Shaping an antibody Fv against a ferredoxin

The target is a TACK group ferredoxin, or possibly one domain of it: MVSYNIIVDRRLCKGCSICVEVCPRKALKMNGVCKETGYPNPVLTGECVGCRLCMWFCPDQAIAVEKVTR

The starting heavy and light variable domains are: VH: QVQLQESGPGLVKPSETLSVTCTVSGGSISEDIIMLGWIRQPPGKGLEWIGSIFNGRHPFYNPSLKSRVTISVDTSKNQFSLKLSSVTAADTAVYYCARQSRGRGPGRPRGGPAGIDHWGQGTLVTVSS VL: DIQMTQSPSTLSASVGDSVTITCRASQSVYGMVAWYQQKPGKAPKLLIYKGSYLQSGVPSRFSGSGSGTEFTLTISSLQPDDFATYYCQQFYFRYFTFGQGTKLEIK

The site combines helical residues Ile18, Glu21, Val22, Leu53, Trp56 and Phe57 with loop residues including Cys16, Pro24, Cys51, Arg52, Pro59 and Gln61. Numbering is sequential along each chain, without an antibody scheme. Binder residues are marked heavy or light; unmarked residues are the target's.

All structures and binding effects here are model predictions, and experiments could show otherwise. Each step modifies the template, the best design so far, and is judged against it.

Does heavy Ile34Tyr + heavy Met35Leu + heavy Gly111Glu at least match the starting design? No, it is predicted to fall short. Heavy Leu35 lies against Trp56 as methionine did, heavy Tyr34 only grazes that ring, and heavy Glu111 adds a hydrogen bond to Gln61 through the backbone. These contacts do not explain the decline.

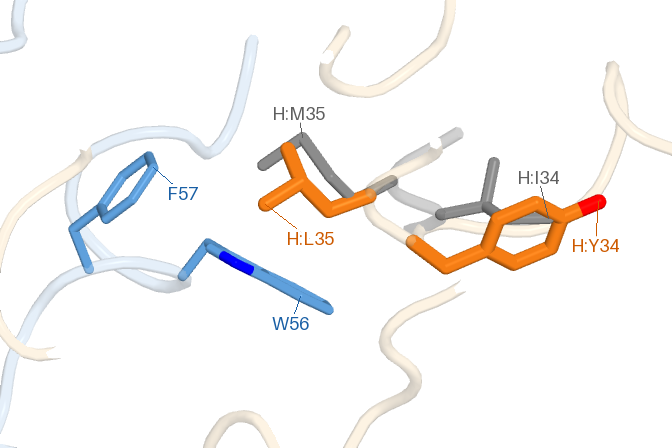
Heavy Met35Leu and Ile34Tyr near Trp56 and Phe57, with old side chains gray, new ones orange and target residues blue. Each close-up shows one of several predicted models, with close polar atoms joined by dashes; the text follows the consensus of the predictions, so the two can differ.

Should heavy Ile34Tyr + heavy Ser101Thr + light Arg94Pro go into affinity maturation? No, the set seems to undermine predicted binding. Both new heavy residues merely brush Trp56. In CDR-L3, light Arg94 pairs with Glu21 and rests on Phe57, while proline holds neither. Losing that charge pair is a plausible cost.

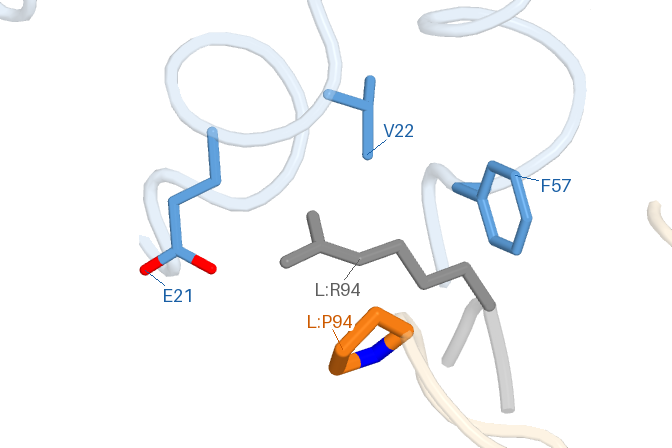
Light Arg94Pro beside Glu21, Val22 and Phe57.

Is heavy Gly112Leu + light Phe93Val + light Arg94Met neutral for binding? No, it is predicted to be highly detrimental. The substitutions replace a glycine whose backbone bonds to Gln61, a ring covering Ile18 and Glu21, and the charged partner of Glu21. The variant has no reliable placement on the target, so its new contacts are unknown.

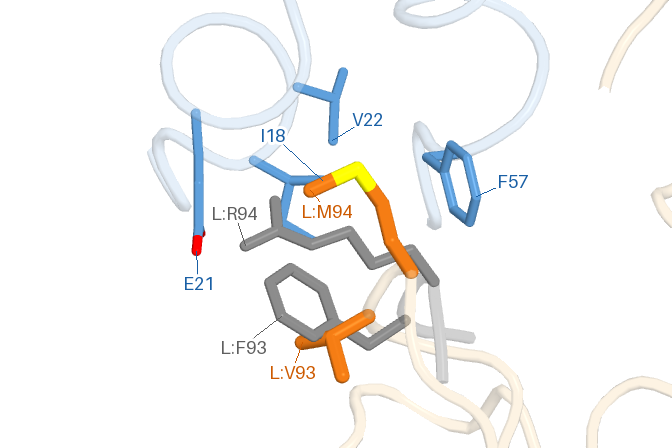
Light Phe93Val and Arg94Met near Ile18, Glu21 and Phe57.

What is the likely effect of heavy Gln100Ile + heavy Gly112Ala + light Tyr92Phe? A predicted gain in binding. Light Tyr92 meets only Ile18, whereas phenylalanine also reaches Cys16 and Pro59, a nonpolar patch that may suit a ring without a hydroxyl. Heavy Ile100 gives Trp56 a greasier neighbor than glutamine, though heavy Ala112 loses the bond to Gln61. The credit cannot be divided, and all three enter the template.

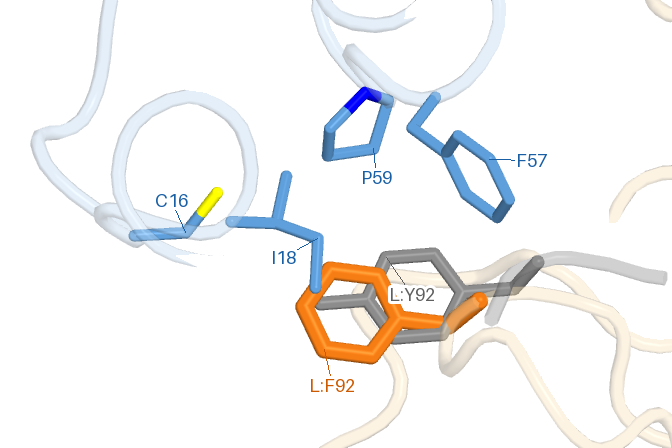
Light Tyr92Phe among Cys16, Ile18 and Pro59.

Suppose heavy Phe54Leu + heavy Ser101Ala + light Tyr30Trp were introduced: what would happen? Binding is expected to weaken. In CDR-H2, heavy Phe54 spans Arg52, Leu53 and Trp56, but leucine misses Arg52, and nearby heavy His58 slips off Pro24. Those losses may outweigh the extra reach of light Trp30 to Lys14. Heavy position 101 stays marginal.

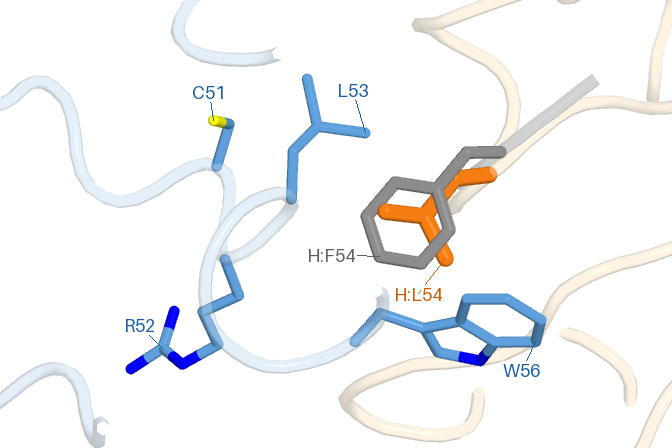
Heavy Phe54Leu beside Arg52, Leu53 and Trp56.

Would heavy Phe54Val + heavy Ile100Leu + heavy Ser101Arg be an upgrade? No, a large predicted downgrade. Valine also misses Arg52, and heavy Ile33 loses it too. Heavy Leu100 keeps Trp56, which heavy Arg101 hardly reaches. The repeated loss suggests that heavy position 54 benefits from a broad ring, against which an arginine can lie.

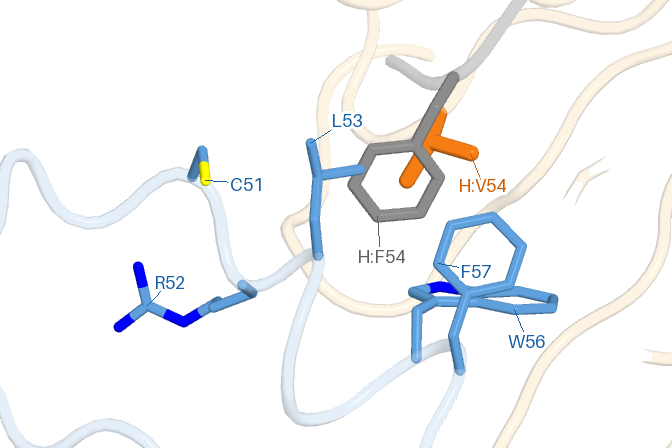
Heavy Phe54Val near Arg52, Leu53 and Trp56.

Does heavy Ser101Thr + light Tyr30Arg + light Phe93Gly hold its own against the template? No, its computed binding is weaker. In CDR-L1, light Arg30 abandons Cys16 and Pro59 for Lys14 and a salt bridge with Asp60. Light Gly93 gives up Glu21, light Arg94 trades its salt bridge there for a backbone hydrogen bond, and heavy Thr101 makes no lasting contact. The new charge pair apparently cannot repay these losses.

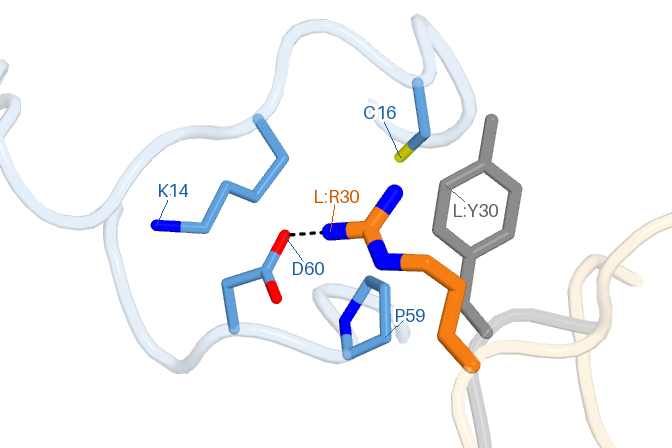
Light Tyr30Arg with Lys14, Cys16, Pro59 and Asp60.

Is heavy Ile33Asp + heavy His58Tyr + light Phe93Gly worth taking into maturation? Yes, it seems to boost predicted binding greatly. In CDR-H1, aspartate keeps isoleucine's contact with Arg52 and adds a salt bridge. Heavy Tyr58 covers Pro24, Cys51 and Leu53 as histidine did, but with a larger ring, and heavy Arg102 gains a hydrogen bond to the Trp56 backbone. Light Gly93 again releases Glu21 and also appeared in the previous, weaker variant, so the heavy substitutions are the likelier contributors. All three join the template.

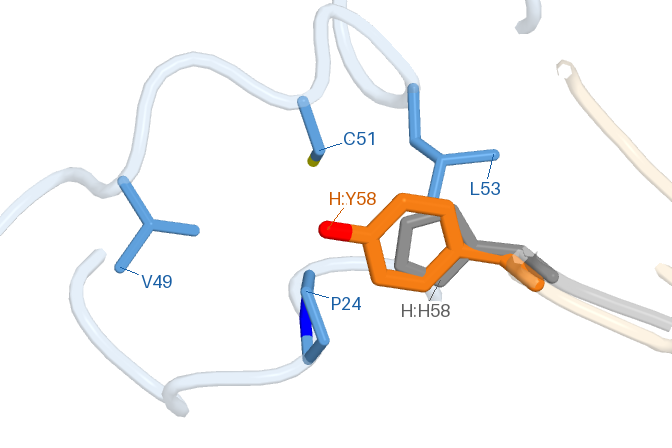
Heavy His58Tyr beside Pro24, Cys51 and Leu53.

Would heavy Met35Leu + heavy Gly105Leu + light Arg94Pro leave binding unchanged? No, the prediction is detrimental. Light Pro94 finds Val22 and Phe57 but cannot pair with Glu21. Heavy Leu35 holds only Trp56, where the longer, flexible methionine also reaches Phe57. Heavy position 105 remains out of contact, so the other two changes are the likelier causes.

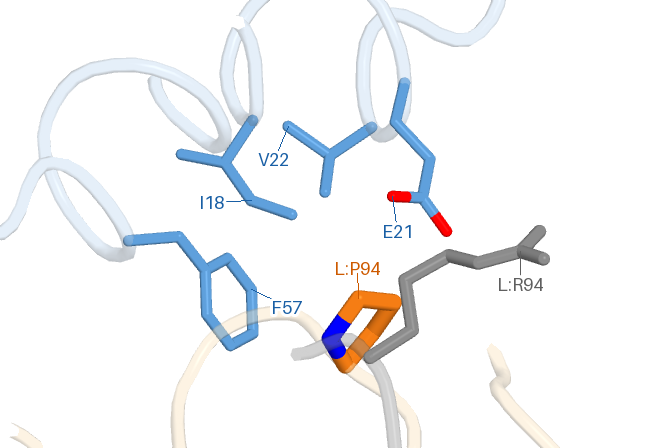
Light Arg94Pro near Glu21, Val22 and Phe57.

What should we expect from heavy Met35Leu + heavy Ala114Ile + light Tyr30Arg? Likely a loss in binding. This time heavy Leu35 keeps Phe57 and drops Trp56, while light Arg30 again trades Cys16 and Pro59 for Lys14 and Asp60. Heavy position 114 has no steady partner either way. Packing also thins around Arg52 and Trp56, suggesting a poorer overall fit.

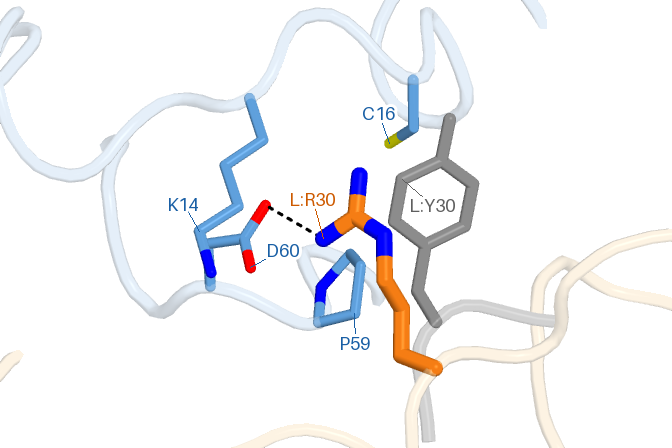
Light Tyr30Arg among Lys14, Cys16, Pro59 and Asp60.

If heavy Asp32Gly + heavy Arg104Ile + light Tyr53Asn were introduced, how would binding respond? Probably little change at all, by prediction. Heavy position 32 and light position 53 have no steady target contact before or after. Heavy Ile104 loses arginine's contact with Gln61, which therefore seems peripheral. The template stays as it is.

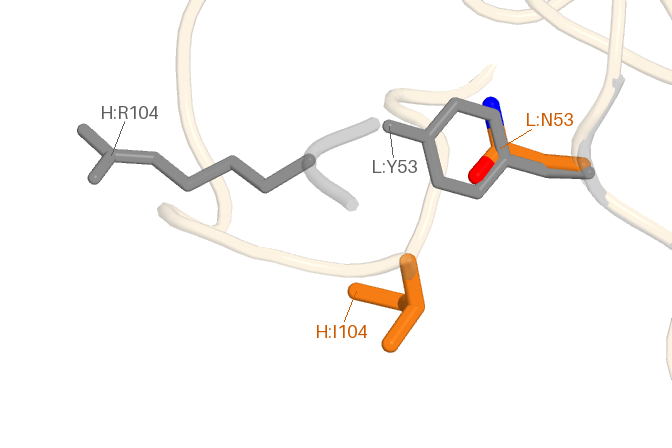
Heavy Arg104Ile and light Tyr53Asn, with the old binder laid onto the new pose and no target residue close enough to draw.

Would swapping in heavy Tyr58Phe + heavy Ile100Pro + light Tyr30Lys be an upgrade? No, it is modelled as a steep downgrade. Each new residue keeps its predecessor's partners, although heavy Asp33 loses packing against Arg52, so contacts explain little. Proline could distort CDR-H3, or the lost hydroxyl at heavy 58 or ring at light 30 could matter.

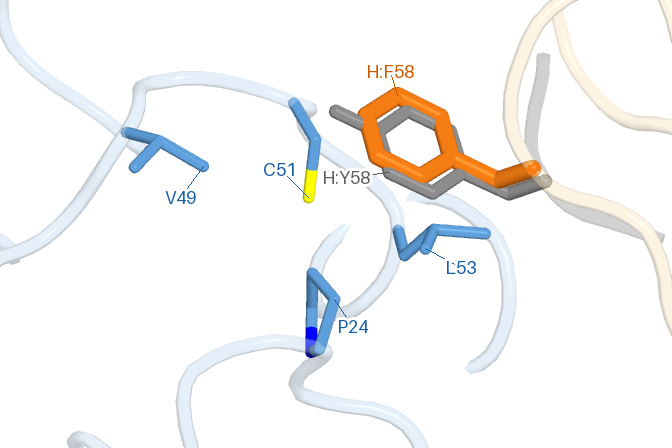
Heavy Tyr58Phe beside Pro24, Cys51 and Leu53.

Can heavy Arg104Leu + light Phe92Leu + light Arg94Glu keep pace with the template? No, it is predicted to fall far short. Light Glu94 touches Phe57 but replaces the partner of Glu21 with a like charge, which may repel it. Light Leu92 lets go of Cys16, heavy Leu104 scarcely meets Gln61, and the binder shifts on the target.

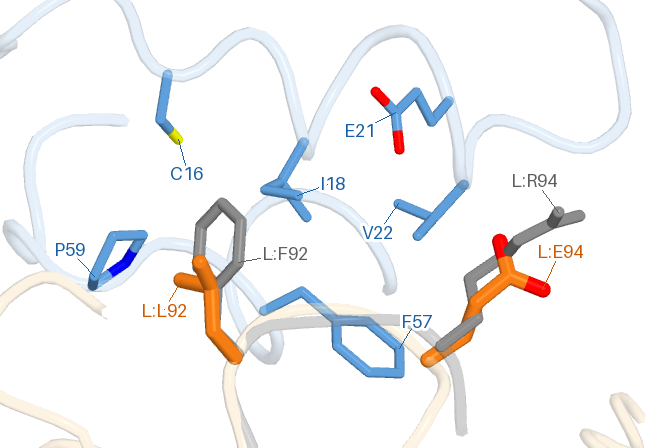
Light Phe92Leu and Arg94Glu near Cys16, Ile18, Glu21 and Pro59.

Does heavy Asp33Leu + heavy Tyr58His + heavy Ser101Thr belong in a maturation round? No, it seems to cut predicted binding sharply. Heavy Leu33 lies against Arg52, Met55 and Trp56 but cannot form the salt bridge. Heavy His58 misses Pro24, heavy Thr101 sits clear of the target, and heavy Arg102 loses its hydrogen bond. This supports the value of the aspartate and tyrosine together, without separating them.

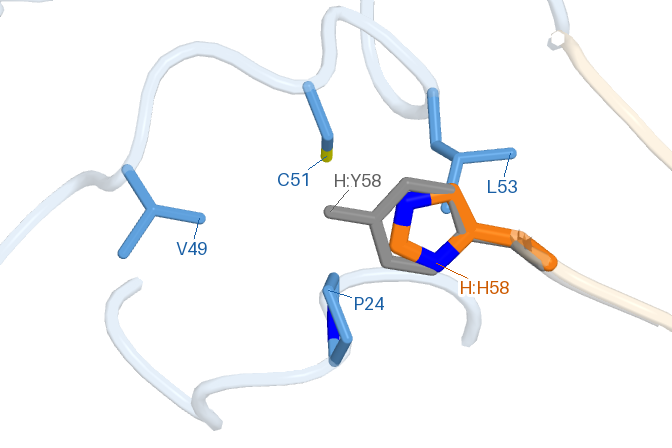
Heavy Tyr58His near Pro24, Cys51 and Leu53.

Is heavy Phe54Arg + heavy Tyr58Met + light Phe96Leu a neutral change? No, it is computed to be severely detrimental. It removes the heavy-chain rings flanking Leu53 and the light-chain ring on Trp56 and Phe57, and may put positive charge beside Arg52. No dependable binding arrangement emerges, so these explanations remain inferences.

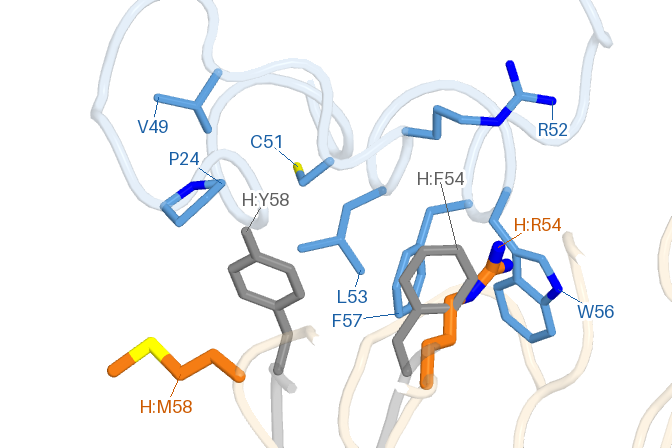
Heavy Phe54Arg and Tyr58Met near Pro24, Arg52, Leu53 and Trp56, with the variant laid onto the earlier pose.

What is heavy Arg102Lys + light Arg94Lys + light Phe96Gly likely to do? No real change in binding is predicted. Heavy Lys102 keeps Trp56 but loses the hydrogen bond and Phe57. Light Lys94 stays against Glu21 without a salt bridge, and light Gly96 leaves the interface. Heavy Asp33 gains contact with Trp56, but the contacts hardly explain such tolerance. The template is retained.

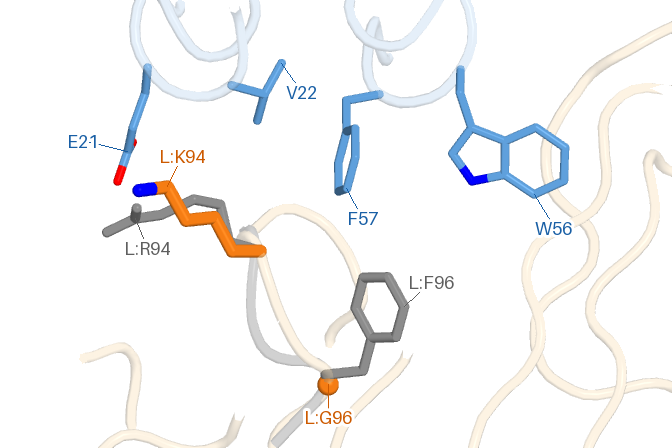
Light Arg94Lys and Phe96Gly near Glu21, Trp56 and Phe57.

Suppose the template received heavy Asp33Asn + heavy Tyr58Arg + light Phe96Gln: how would it fare? Predicted binding would weaken greatly, with no trustworthy placement on the target. Asparagine lacks the charge that pairs with Arg52, and arginine seems ill suited to the nonpolar Pro24, Cys51 and Leu53 patch. Since the previous step tolerates losing light Phe96, the heavy substitutions are the stronger suspects.

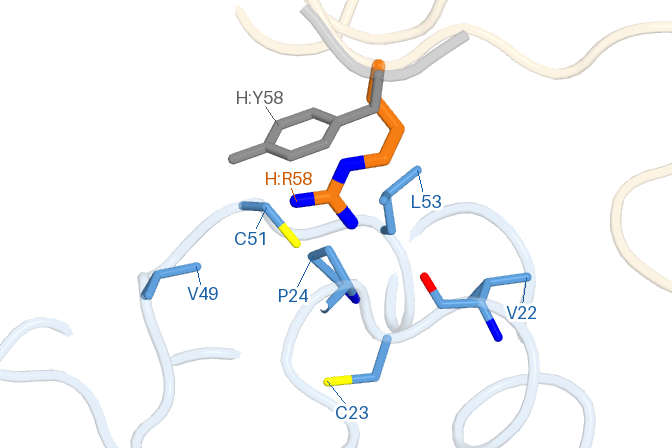
Heavy Tyr58Arg near Pro24, Cys51 and Leu53, with the variant laid onto the earlier pose.

Would heavy Phe60Tyr + light Tyr30Ser + light Arg94Lys count as an upgrade? No, a major downgrade is predicted. Heavy Tyr60 keeps Phe57 and bonds to the Val22 backbone but leaves Leu53. Light Ser30 loses Cys16 and only skims Pro59, while light Lys94 exchanges the salt bridge for a bond to the Glu21 backbone and contact with Val22. The new hydrogen bonds appear not to offset the lost packing.

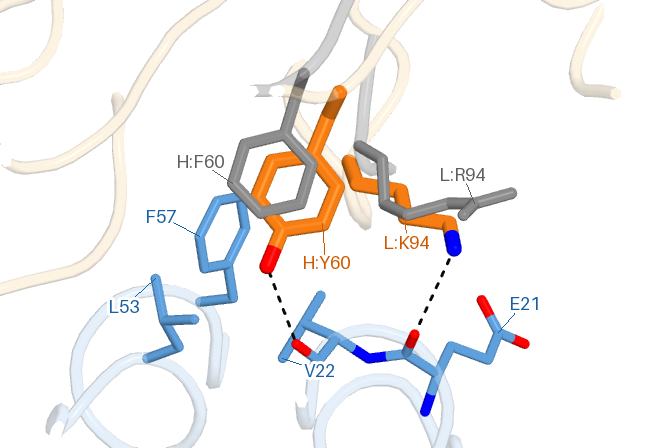
Light Arg94Lys and heavy Phe60Tyr near Glu21, Val22, Leu53 and Phe57.

The best design comes from the eighth step and is predicted to bind far better than the start, with a confidently modelled interface. It carries heavy Ile33Asp + His58Tyr + Gln100Ile + Gly112Ala and light Tyr92Phe + Phe93Gly.

Its sequences are: VH: QVQLQESGPGLVKPSETLSVTCTVSGGSISEDDIMLGWIRQPPGKGLEWIGSIFNGRYPFYNPSLKSRVTISVDTSKNQFSLKLSSVTAADTAVYYCARISRGRGPGRPRGAPAGIDHWGQGTLVTVSS VL: DIQMTQSPSTLSASVGDSVTITCRASQSVYGMVAWYQQKPGKAPKLLIYKGSYLQSGVPSRFSGSGSGTEFTLTISSLQPDDFATYYCQQFFGRYFTFGQGTKLEIK

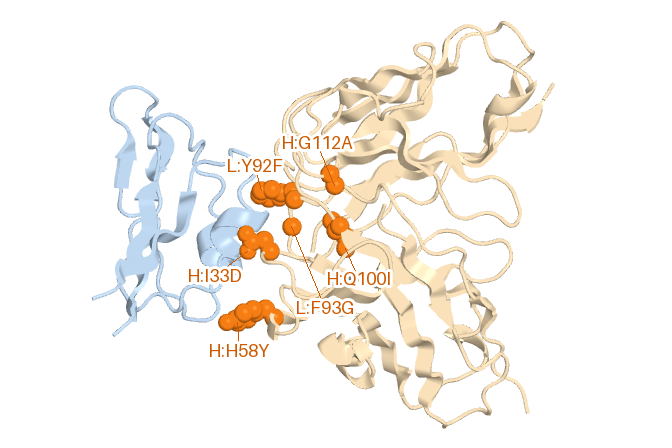
The final complex, with the target pale blue, the binder pale orange and side chains that differ from the start as orange spheres.

So what does this target want? The predictions favor broad nonpolar coverage flanked by complementary charges, though every substitution was judged in combination. Around Pro24, Leu53, Trp56 and Phe57, they favor aromatic heavy Phe54, Tyr58 and Phe60, supported by flexible heavy Met35 and hydrophobic heavy Ile100. Around Cys16, Ile18 and Pro59, they favor the rings of light Tyr30 and Phe92. Arg52 suits an acid at heavy 33, and Glu21 suits arginine at light 94, although lysine passes in one combination. Heavy Arg102, heavy Arg104 and light Phe96 touch the target but appear more negotiable.

The predictions argue against shrinking or charging the rings at heavy 54, heavy 58 and light 30, neutralizing heavy 33, using leucine at heavy 35, or placing proline or an acid at light 94.